Q: The target is a BON domain protein from Gemmataceae.

Target sequence: MSLPELVTQRVADRTSRRVQNLEVEIATGGDRVVLRGRASSYHVKQLAQQGAREALPHARLENAIVVE

Starting antibody Fv, numbered sequentially along each chain: VH: EVQLVESGPALVKPTQTLTLTCSFSGFSLSTGLAIVSWIRQPPGKALEWLALILIFDGRDYITYSSSLKTRLTISKDTSKSQVVLTMTNMDPVDTATYYCARGQFPPGGVNIIIALWGRGTLVTVSS VL: QPVLTQPPSASGTPGQRVTISCSGSSSNIEKYYISWYQQVPGTAPKLLIYGNNKRPSGVPDRFSGSKSATSASLAISGLQSEDEADYYCAANVDVYHLIYVFGGGTKLTVL

Modelled complex:
């Protein structure tokens, strides 16, 4: 189990798996966490951010999920 | 106030299994994210990281030092606020002070720091 | 597994500035965030510096840290007798799998 997998699992659960091609990247050195994927609404994108924040409450988080 | 206290035998014979308990207060294993790590220090020698457990969302995320991985097991008892380390096949070279410690993600990152240490417990391995 | 190398000892007199270095086994610490731990003889270590150069609350500002691509440094200005201790650099060398490494330690003697 890795830290990206921990975050991925929480985001998937929080969004009811509604982010397609969900990827979690931790920047080299651990100073930034990036969410990528596709969502059908800004609400789903916001749920993804909430899920990631629950796993990593203090991390610098970049929500790069595309709403389409 | 966060406190951690190590307990276990002071003396272990070669080949025996060591079991150490870290008892803690001031944080919970059942709410939010909790990180506990084990570190040892042979007398007069350097600190050596052993293992870490990250507890989140009812799940345990466990890592071990690669050199000791086959000998180490870490587990938790949430109801007792305890983390347990087991180390098999003890040898005189494993004589050390063993520490449990609280890990944390520092502000703005995910680089774990070892924020607060227990007092340590000396384990001597001899026949 | 990555190795962090420190000089085994350092010394200084009260009032001096002393530095303690920490380097990677392949001089490849560019991506690591370095922590420093102080261990007064007979006591548990305590966190002194994290994130290369940040001080936790309660650590005097005469302790400072810095890092380049190949080495990290702990500096102690205005050296005091109570600074006589062992100092360890450390890093989370794999942030994905939460693997941690300590340097070999430096014994600082205050003359």
């Amino acid at each position: 189990m890795s830290l990206p997998e921990l975050v991925t699992q929480r985001v998937a659960d929080r969004t009811s798996r509604r982010v397609q091609n969900l990827e979690v990247e931790i920047a080299t050195g651990g100073d930034r966490v990036v969410l990528r994927g596709r969502a059908s609404s800004y609400h789903v994108k916001q749920l993804a951010q909430q899920g990631a924040r629950e796993a990593l409450p203090h991390a610098r988080l970049e929500n790069a999920i595309v709403v389409e | 106030e966060v406190q951690l206290v190590e307990s276990g035998p002071a003396l272990v014979k070669p080949t025996q299994t060591l079991t150490l308990t870290c008892s803690f207060s001031g944080f919970s294993l059942s709410t939010g994210l909790a990180i506990v790590s084990w570190i040892r220090q042979p007398p007069g020698k350097a600190l050596e990281w052993l293992a870490l457990i990250l507890i989140f969302d009812g799940r345990d995320y466990i890592t071990y030092s690669s050199s000791l991985k086959t000998r180490l097991t870490i587990s938790k008892d949430t109801s007792k606020s305890q983390v347990v380390l087991t180390m098999t096949n003890m040898d005189p070279v494993d004589t050390a002070t063993y520490y449990c410690a609280r890990g944390q993600f520092p502000p703005g990152g995910v680089n774990i720091i070892i924020a607060l240490w227990g007092r340590g417990t000396l384990v001597t391995v001899s026949s | 597994q990555p190795v962090l190398t420190q000089p085994p000892s350092a010394s200084g007199t009260p009032g001096q500035r002393v530095t303690i270095s920490c380097s990677g086994s392949s001089s490849n610490i560019e991506k690591y965030y370095i922590s420093w731990y102080q261990q007064v003889p007979g006591t548990a270590p305590k966190l002194l510096i994290y994130g290369n150069n940040k001080r936790p609350s309660g650590v005097p500002d005469r302790f400072s840290g810095s890092k380049s691509a190949t080495s990290a440094s702990l500096a102690i200005s205005g050296l005091q007798s109570e600074d006589e201790a062992d100092y360890y650099c450390a890093a989370n060398v794999d942030v994905y799998h939460l693997i941690y490494v300590f340097g070999g330690g430096t014994k600082l003697t205050v003359l």

A: All the structures and binding effects discussed here, however plausible, are computed rather than measured.

Q: Heavy-chain P107, in CDR-H3, only grazes target H58. Would P107T make a stronger or weaker binder?

A: Neither; it is predicted to be comparable. Threonine grazes H58 too, so this side chain seems to contribute little. The starting design remains the parent, the best so far and the basis for the next mutation.

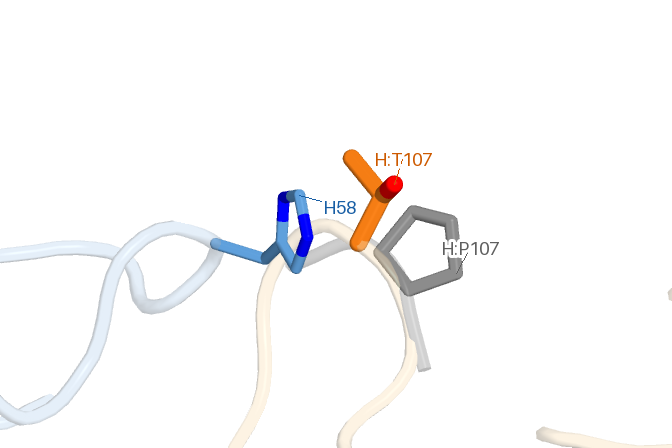
Heavy-chain P107T beside target H58, with the old side chain gray, the new one orange and target residues blue. Throughout, dashed lines are the polar contacts of just the one model drawn; the text follows the consensus of the predictions, so the two can differ.

Q: Heavy-chain N111, in CDR-H3, hydrogen-bonds to the backbone of target G29. Would N111G help or hurt?

A: It is predicted to hurt badly, and no reliable bound arrangement emerges. Glycine removes the hydrogen-bonding side chain and may also loosen the loop. The parent stays.

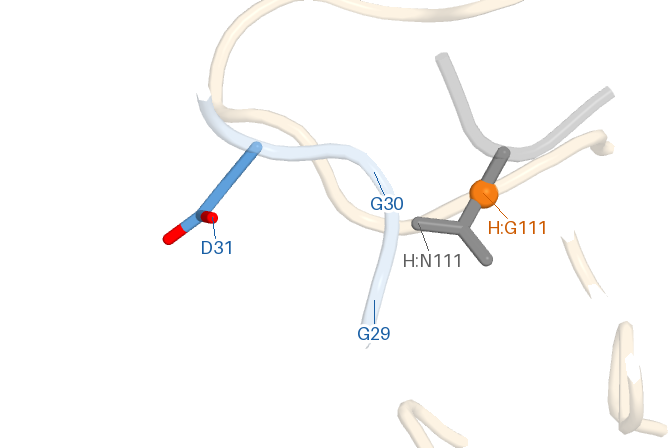
Heavy-chain N111G with target G29, G30 and D31.

Q: Light-chain Y33, in CDR-L1, lies against target G29 and D31 and hydrogen-bonds to D31. What is expected of Y33S?

A: Binding is likely comparable to the parent's. Serine makes no consistent target contact, which suggests the tyrosine's contacts are dispensable in this design. The mutation is not kept.

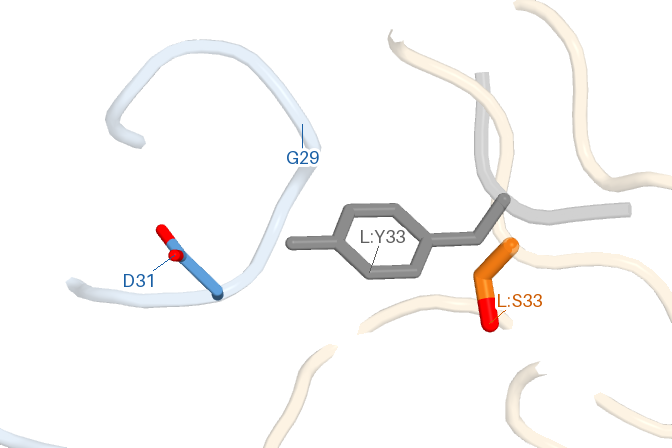
Light-chain Y33S with target G29 and D31.

Q: Heavy-chain F56, in CDR-H2, rests against target L6, R10, E54 and A55. Is F56W stronger or weaker?

A: Weaker, by prediction. Tryptophan keeps L6, R10 and A55 but loses E54, while heavy-chain R59 trades target Q9 for a salt bridge with D13. The larger ring probably fits these helical residues less well, so F56 stays.

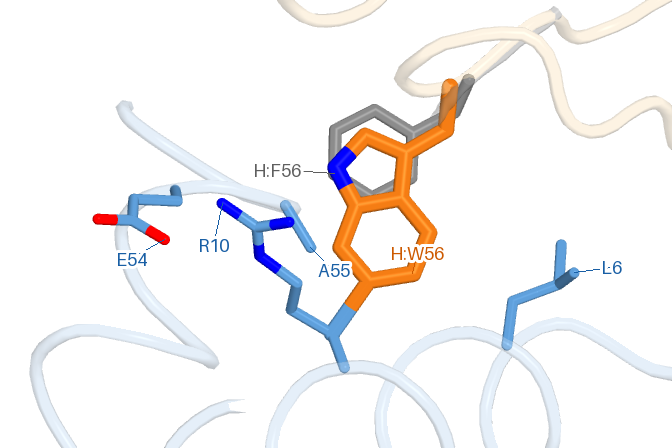
Heavy-chain F56W with target L6, R10, E54 and A55.

Q: Heavy-chain F105, in CDR-H3, packs against target L3 and L56. Does F105I help or hurt?

A: It hurts predicted binding. Isoleucine loses L3 and scarcely reaches L56, and heavy-chain V110 also loses L56. Though hydrophobic, it seems too short to bridge the two leucines. The parent is unchanged.

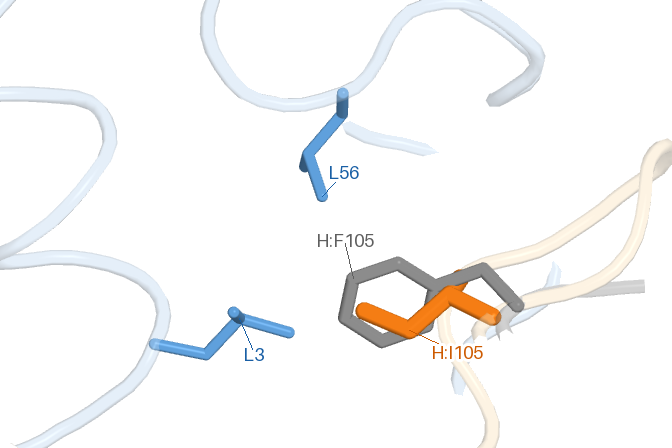
Heavy-chain F105I with target L3 and L56.

Q: What is the expected outcome if that same ring between target L3 and L56 takes the mutation heavy-chain F105Y?

A: Binding is likely much impaired, with no dependable model of the complex. Tyrosine adds only a hydroxyl, but that polar group may be costly to bury among leucines. F105 is retained.

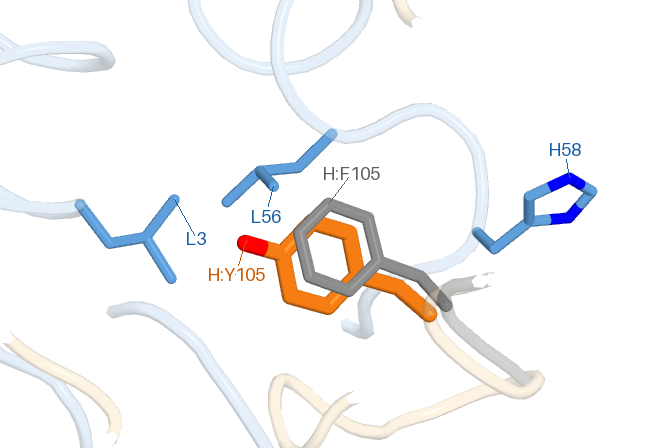
Heavy-chain F105Y with target L3, L56 and H58.

Q: Light-chain Y96, in CDR-L3, makes a backbone-to-backbone hydrogen bond with target L3, touches P4 and I26, and hydrogen-bonds to I26's backbone. Is Y96S stronger or weaker?

A: It is predicted to be stronger and becomes the parent. Serine keeps the L3 bond and the P4 contact but gives up I26, and heavy-chain N111 loses its bond to target G29. Lost contacts do not explain a gain; perhaps the smaller residue lets the loop settle more comfortably.

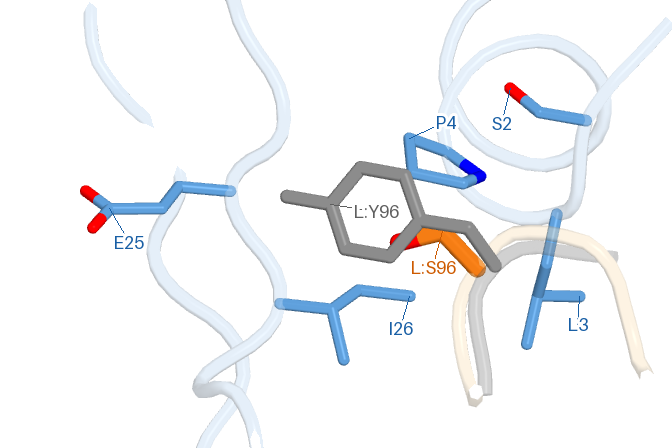
Light-chain Y96S with target S2, L3, P4, E25 and I26.

Q: Heavy-chain L33, in CDR-H1, just brushes target A55. Would L33P help or hurt?

A: Neither, really, in the prediction. Proline sits against A55 and target P57, but extra contact here brings no evident benefit. It is not carried forward.

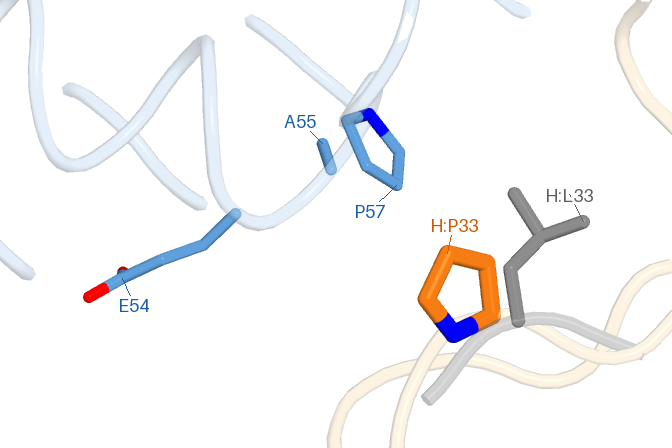
Heavy-chain L33P with target E54, A55 and P57.

Q: Heavy-chain G108, in CDR-H3, pairs its backbone with that of target H58. How should G108T compare with the parent?

A: Binding is likely comparable. Threonine hardly touches H58, but heavy-chain P106 and G109 now hydrogen-bond to it through their backbones. The loop apparently replaces what it loses. G108 stays.

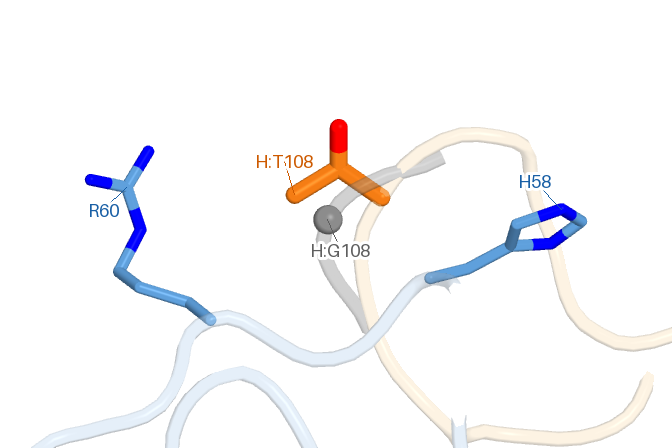
Heavy-chain G108T with target H58 and R60.

Q: In the current parent, heavy-chain R59, in CDR-H2, lies against target Q9, hydrogen-bonds to it and forms a salt bridge with D13. Is R59K stronger or weaker?

A: Stronger, as modelled, and it joins light-chain Y96S in the parent. Lysine keeps the positive charge and the Q9 hydrogen bond but drops the packing and the salt bridge. The contacts do not account for the gain, though exposed salt bridges are often worth little because water competes for both partners.

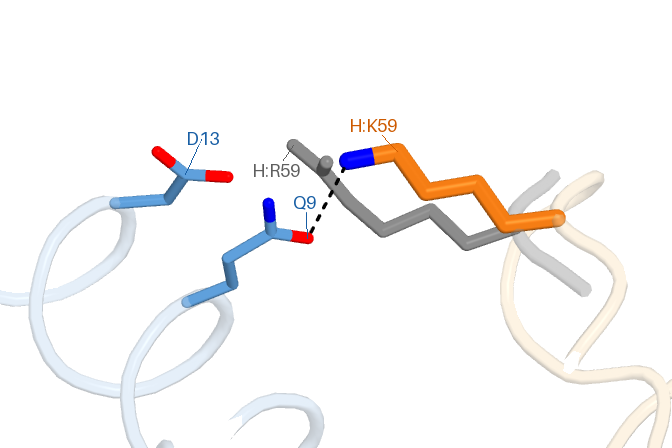
Heavy-chain R59K with target Q9 and D13.

Q: Heavy-chain N111 now only skims target G29 and G30. Does N111S help or hurt?

A: It is expected to hurt. Serine skims the same glycines, so direct contacts offer no explanation. Asparagine may help shape CDR-H3, which would also fit the glycine result. The parent keeps N111.

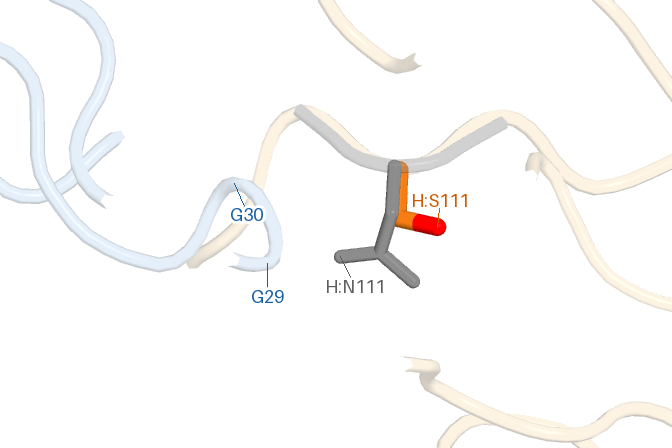
Heavy-chain N111S with target G29 and G30.

Q: Heavy-chain V110, in CDR-H3, nestles against target L3, I26, G30 and L56, with a backbone-to-backbone hydrogen bond to G30. What is expected of V110F?

A: Binding is likely comparable. Phenylalanine keeps the G30 bond and adds target D31, R32 and A59, but leaves L3 to light-chain L98. Heavy-chain N111 gains a backbone bond to G30, while G108 loses its own to target H58. These changes may cancel out, and V110 stays.

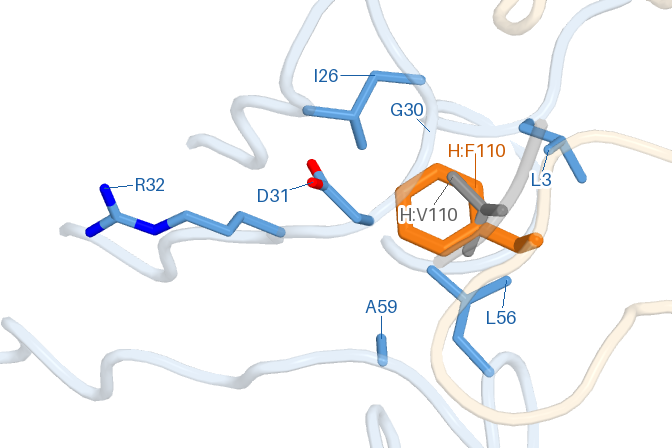
Heavy-chain V110F with target L3, I26, G30, D31, R32, L56 and A59.

Q: Starting again from valine against target L3, I26, G30 and L56, is heavy-chain V110L stronger or weaker?

A: The prediction is weaker, so the parent stands. Leucine also keeps the G30 bond, reaches A59 and cedes L3. Light-chain K31 and Y33 lose their packing against target T28 and D31, respectively. Since phenylalanine is tolerated, size alone is unlikely to be the cause; leucine's shape may shift this target loop without enough compensation.

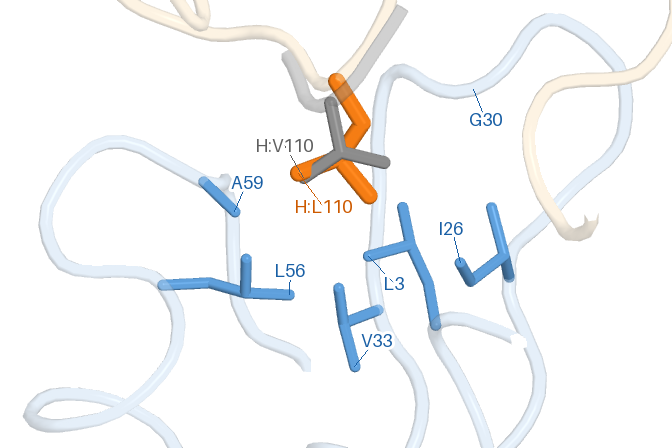
Heavy-chain V110L with target L3, I26, G30, V33, L56 and A59.

Q: Light-chain Y33 still lies against target G29 and D31 and hydrogen-bonds to D31. Would Y33G help or hurt?

A: It is predicted to hurt greatly and is dropped. Glycine loses D31 and barely meets G29, and heavy-chain V110 loses target I26, though a few contacts appear elsewhere. Serine was tolerated without steady contacts, so glycine's flexibility may be the problem, or the tyrosine may matter more in this later parent.

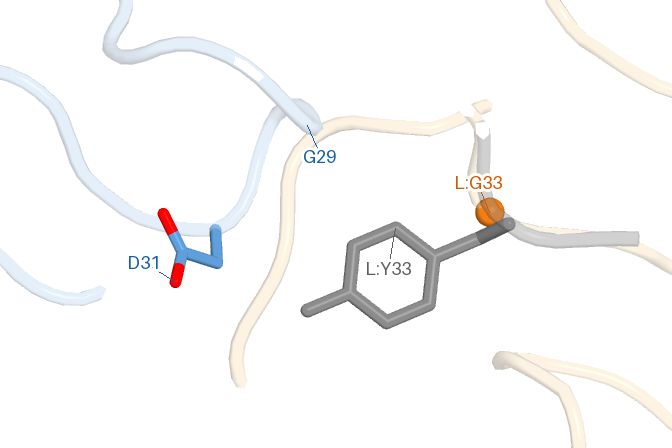
Light-chain Y33G with target G29 and D31.

Q: Heavy-chain N111 remains in faint contact with target G29 and G30. What is the expected outcome of N111K?

A: Binding is likely far poorer, and no convincing complex is predicted. A long, charged side chain may not fit here. With glycine and serine also unfavorable, asparagine's particular size and polarity seem to matter. N111 stays.

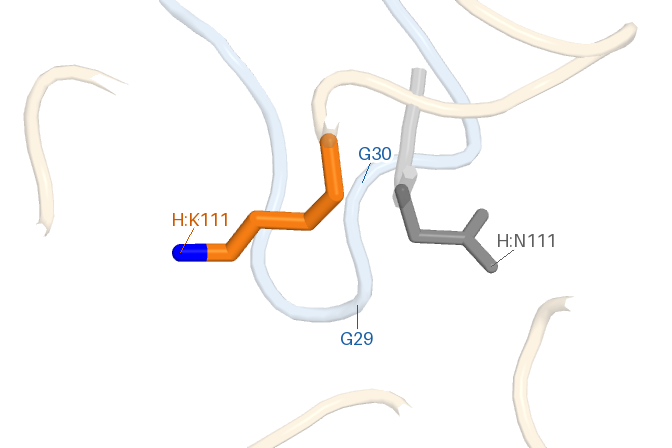
Heavy-chain N111K with target G29 and G30.

Q: Heavy-chain Y61, in CDR-H2, leans on target M1 and L6. Is Y61I stronger or weaker?

A: It is predicted to be stronger and enters the parent. Isoleucine keeps both contacts and adds target S2 and L3, while heavy-chain K59 now packs against target M1 and Q9. A compact hydrophobic side chain probably lets the target's N-terminus sit closer.

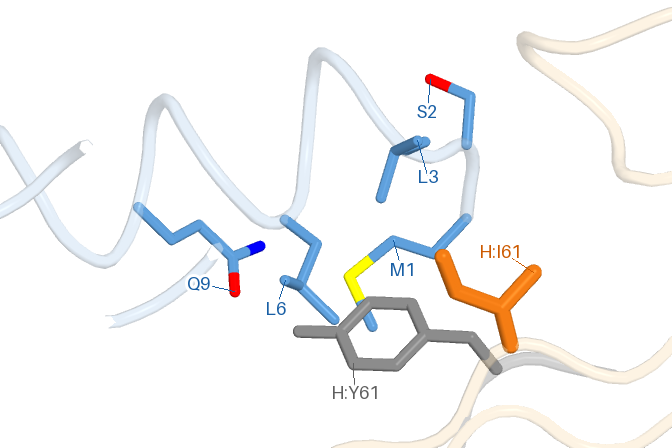
Heavy-chain Y61I with target M1, S2, L3, L6 and Q9.

Q: Heavy-chain D60, in CDR-H2, has only a glancing contact with target M1. Does D60N help or hurt?

A: Neither, really, as computed. Asparagine is just as marginal, so the charge seems unimportant here. The parent is unchanged.

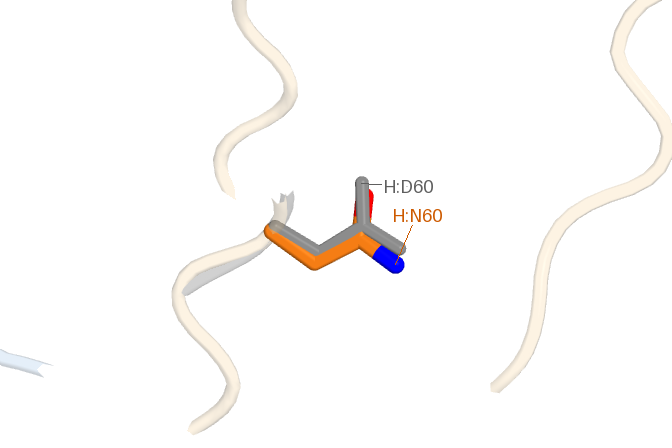
Heavy-chain D60N, with no target residue close enough to be drawn.

Q: Which design is best overall?

A: The one carrying light-chain Y96S and heavy-chain R59K+Y61I. It is predicted to bind far better than the start, with a confidently modelled interface.

Final sequence: VH: EVQLVESGPALVKPTQTLTLTCSFSGFSLSTGLAIVSWIRQPPGKALEWLALILIFDGKDIITYSSSLKTRLTISKDTSKSQVVLTMTNMDPVDTATYYCARGQFPPGGVNIIIALWGRGTLVTVSS VL: QPVLTQPPSASGTPGQRVTISCSGSSSNIEKYYISWYQQVPGTAPKLLIYGNNKRPSGVPDRFSGSKSATSASLAISGLQSEDEADYYCAANVDVSHLIYVFGGGTKLTVL

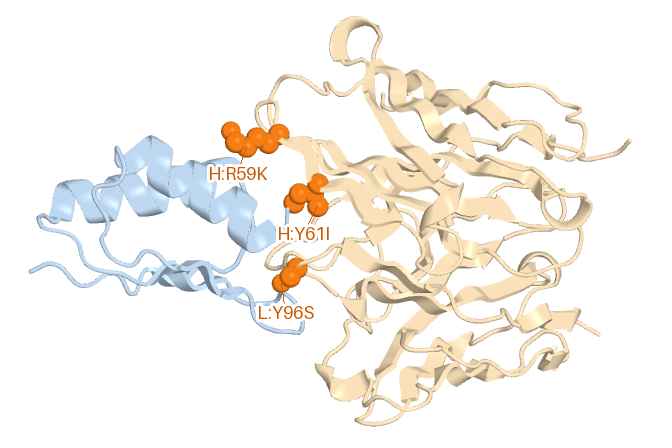
The final complex, with the target pale blue, the binder pale orange and the side chains that differ from the start as orange spheres.

Q: What does this target want from a binder?

A: The predictions favor well-fitted hydrophobic side chains against target L3, L6, I26 and L56. On the heavy chain, that means phenylalanine at 56 and 105, isoleucine at 61, and valine at 110, where phenylalanine is also tolerated. Around them, heavy-chain D57 pairs with target R10, lysine is preferred to arginine at heavy-chain 59 beside target Q9, and asparagine is favored at heavy-chain 111 despite its slight contact.

Backbone hydrogen bonds join heavy-chain V110 to target G30, heavy-chain G108 to H58, and light-chain S96 to L3; at that last position, small serine is favored over tyrosine. Light-chain Y33 covers target G29 and D31.

The predictions argue against tryptophan at heavy-chain 56, isoleucine or tyrosine at 105, leucine at 110, and glycine, serine or lysine at 111, as well as glycine at light-chain 33. Throughout, they appear to reward fit more than added contacts.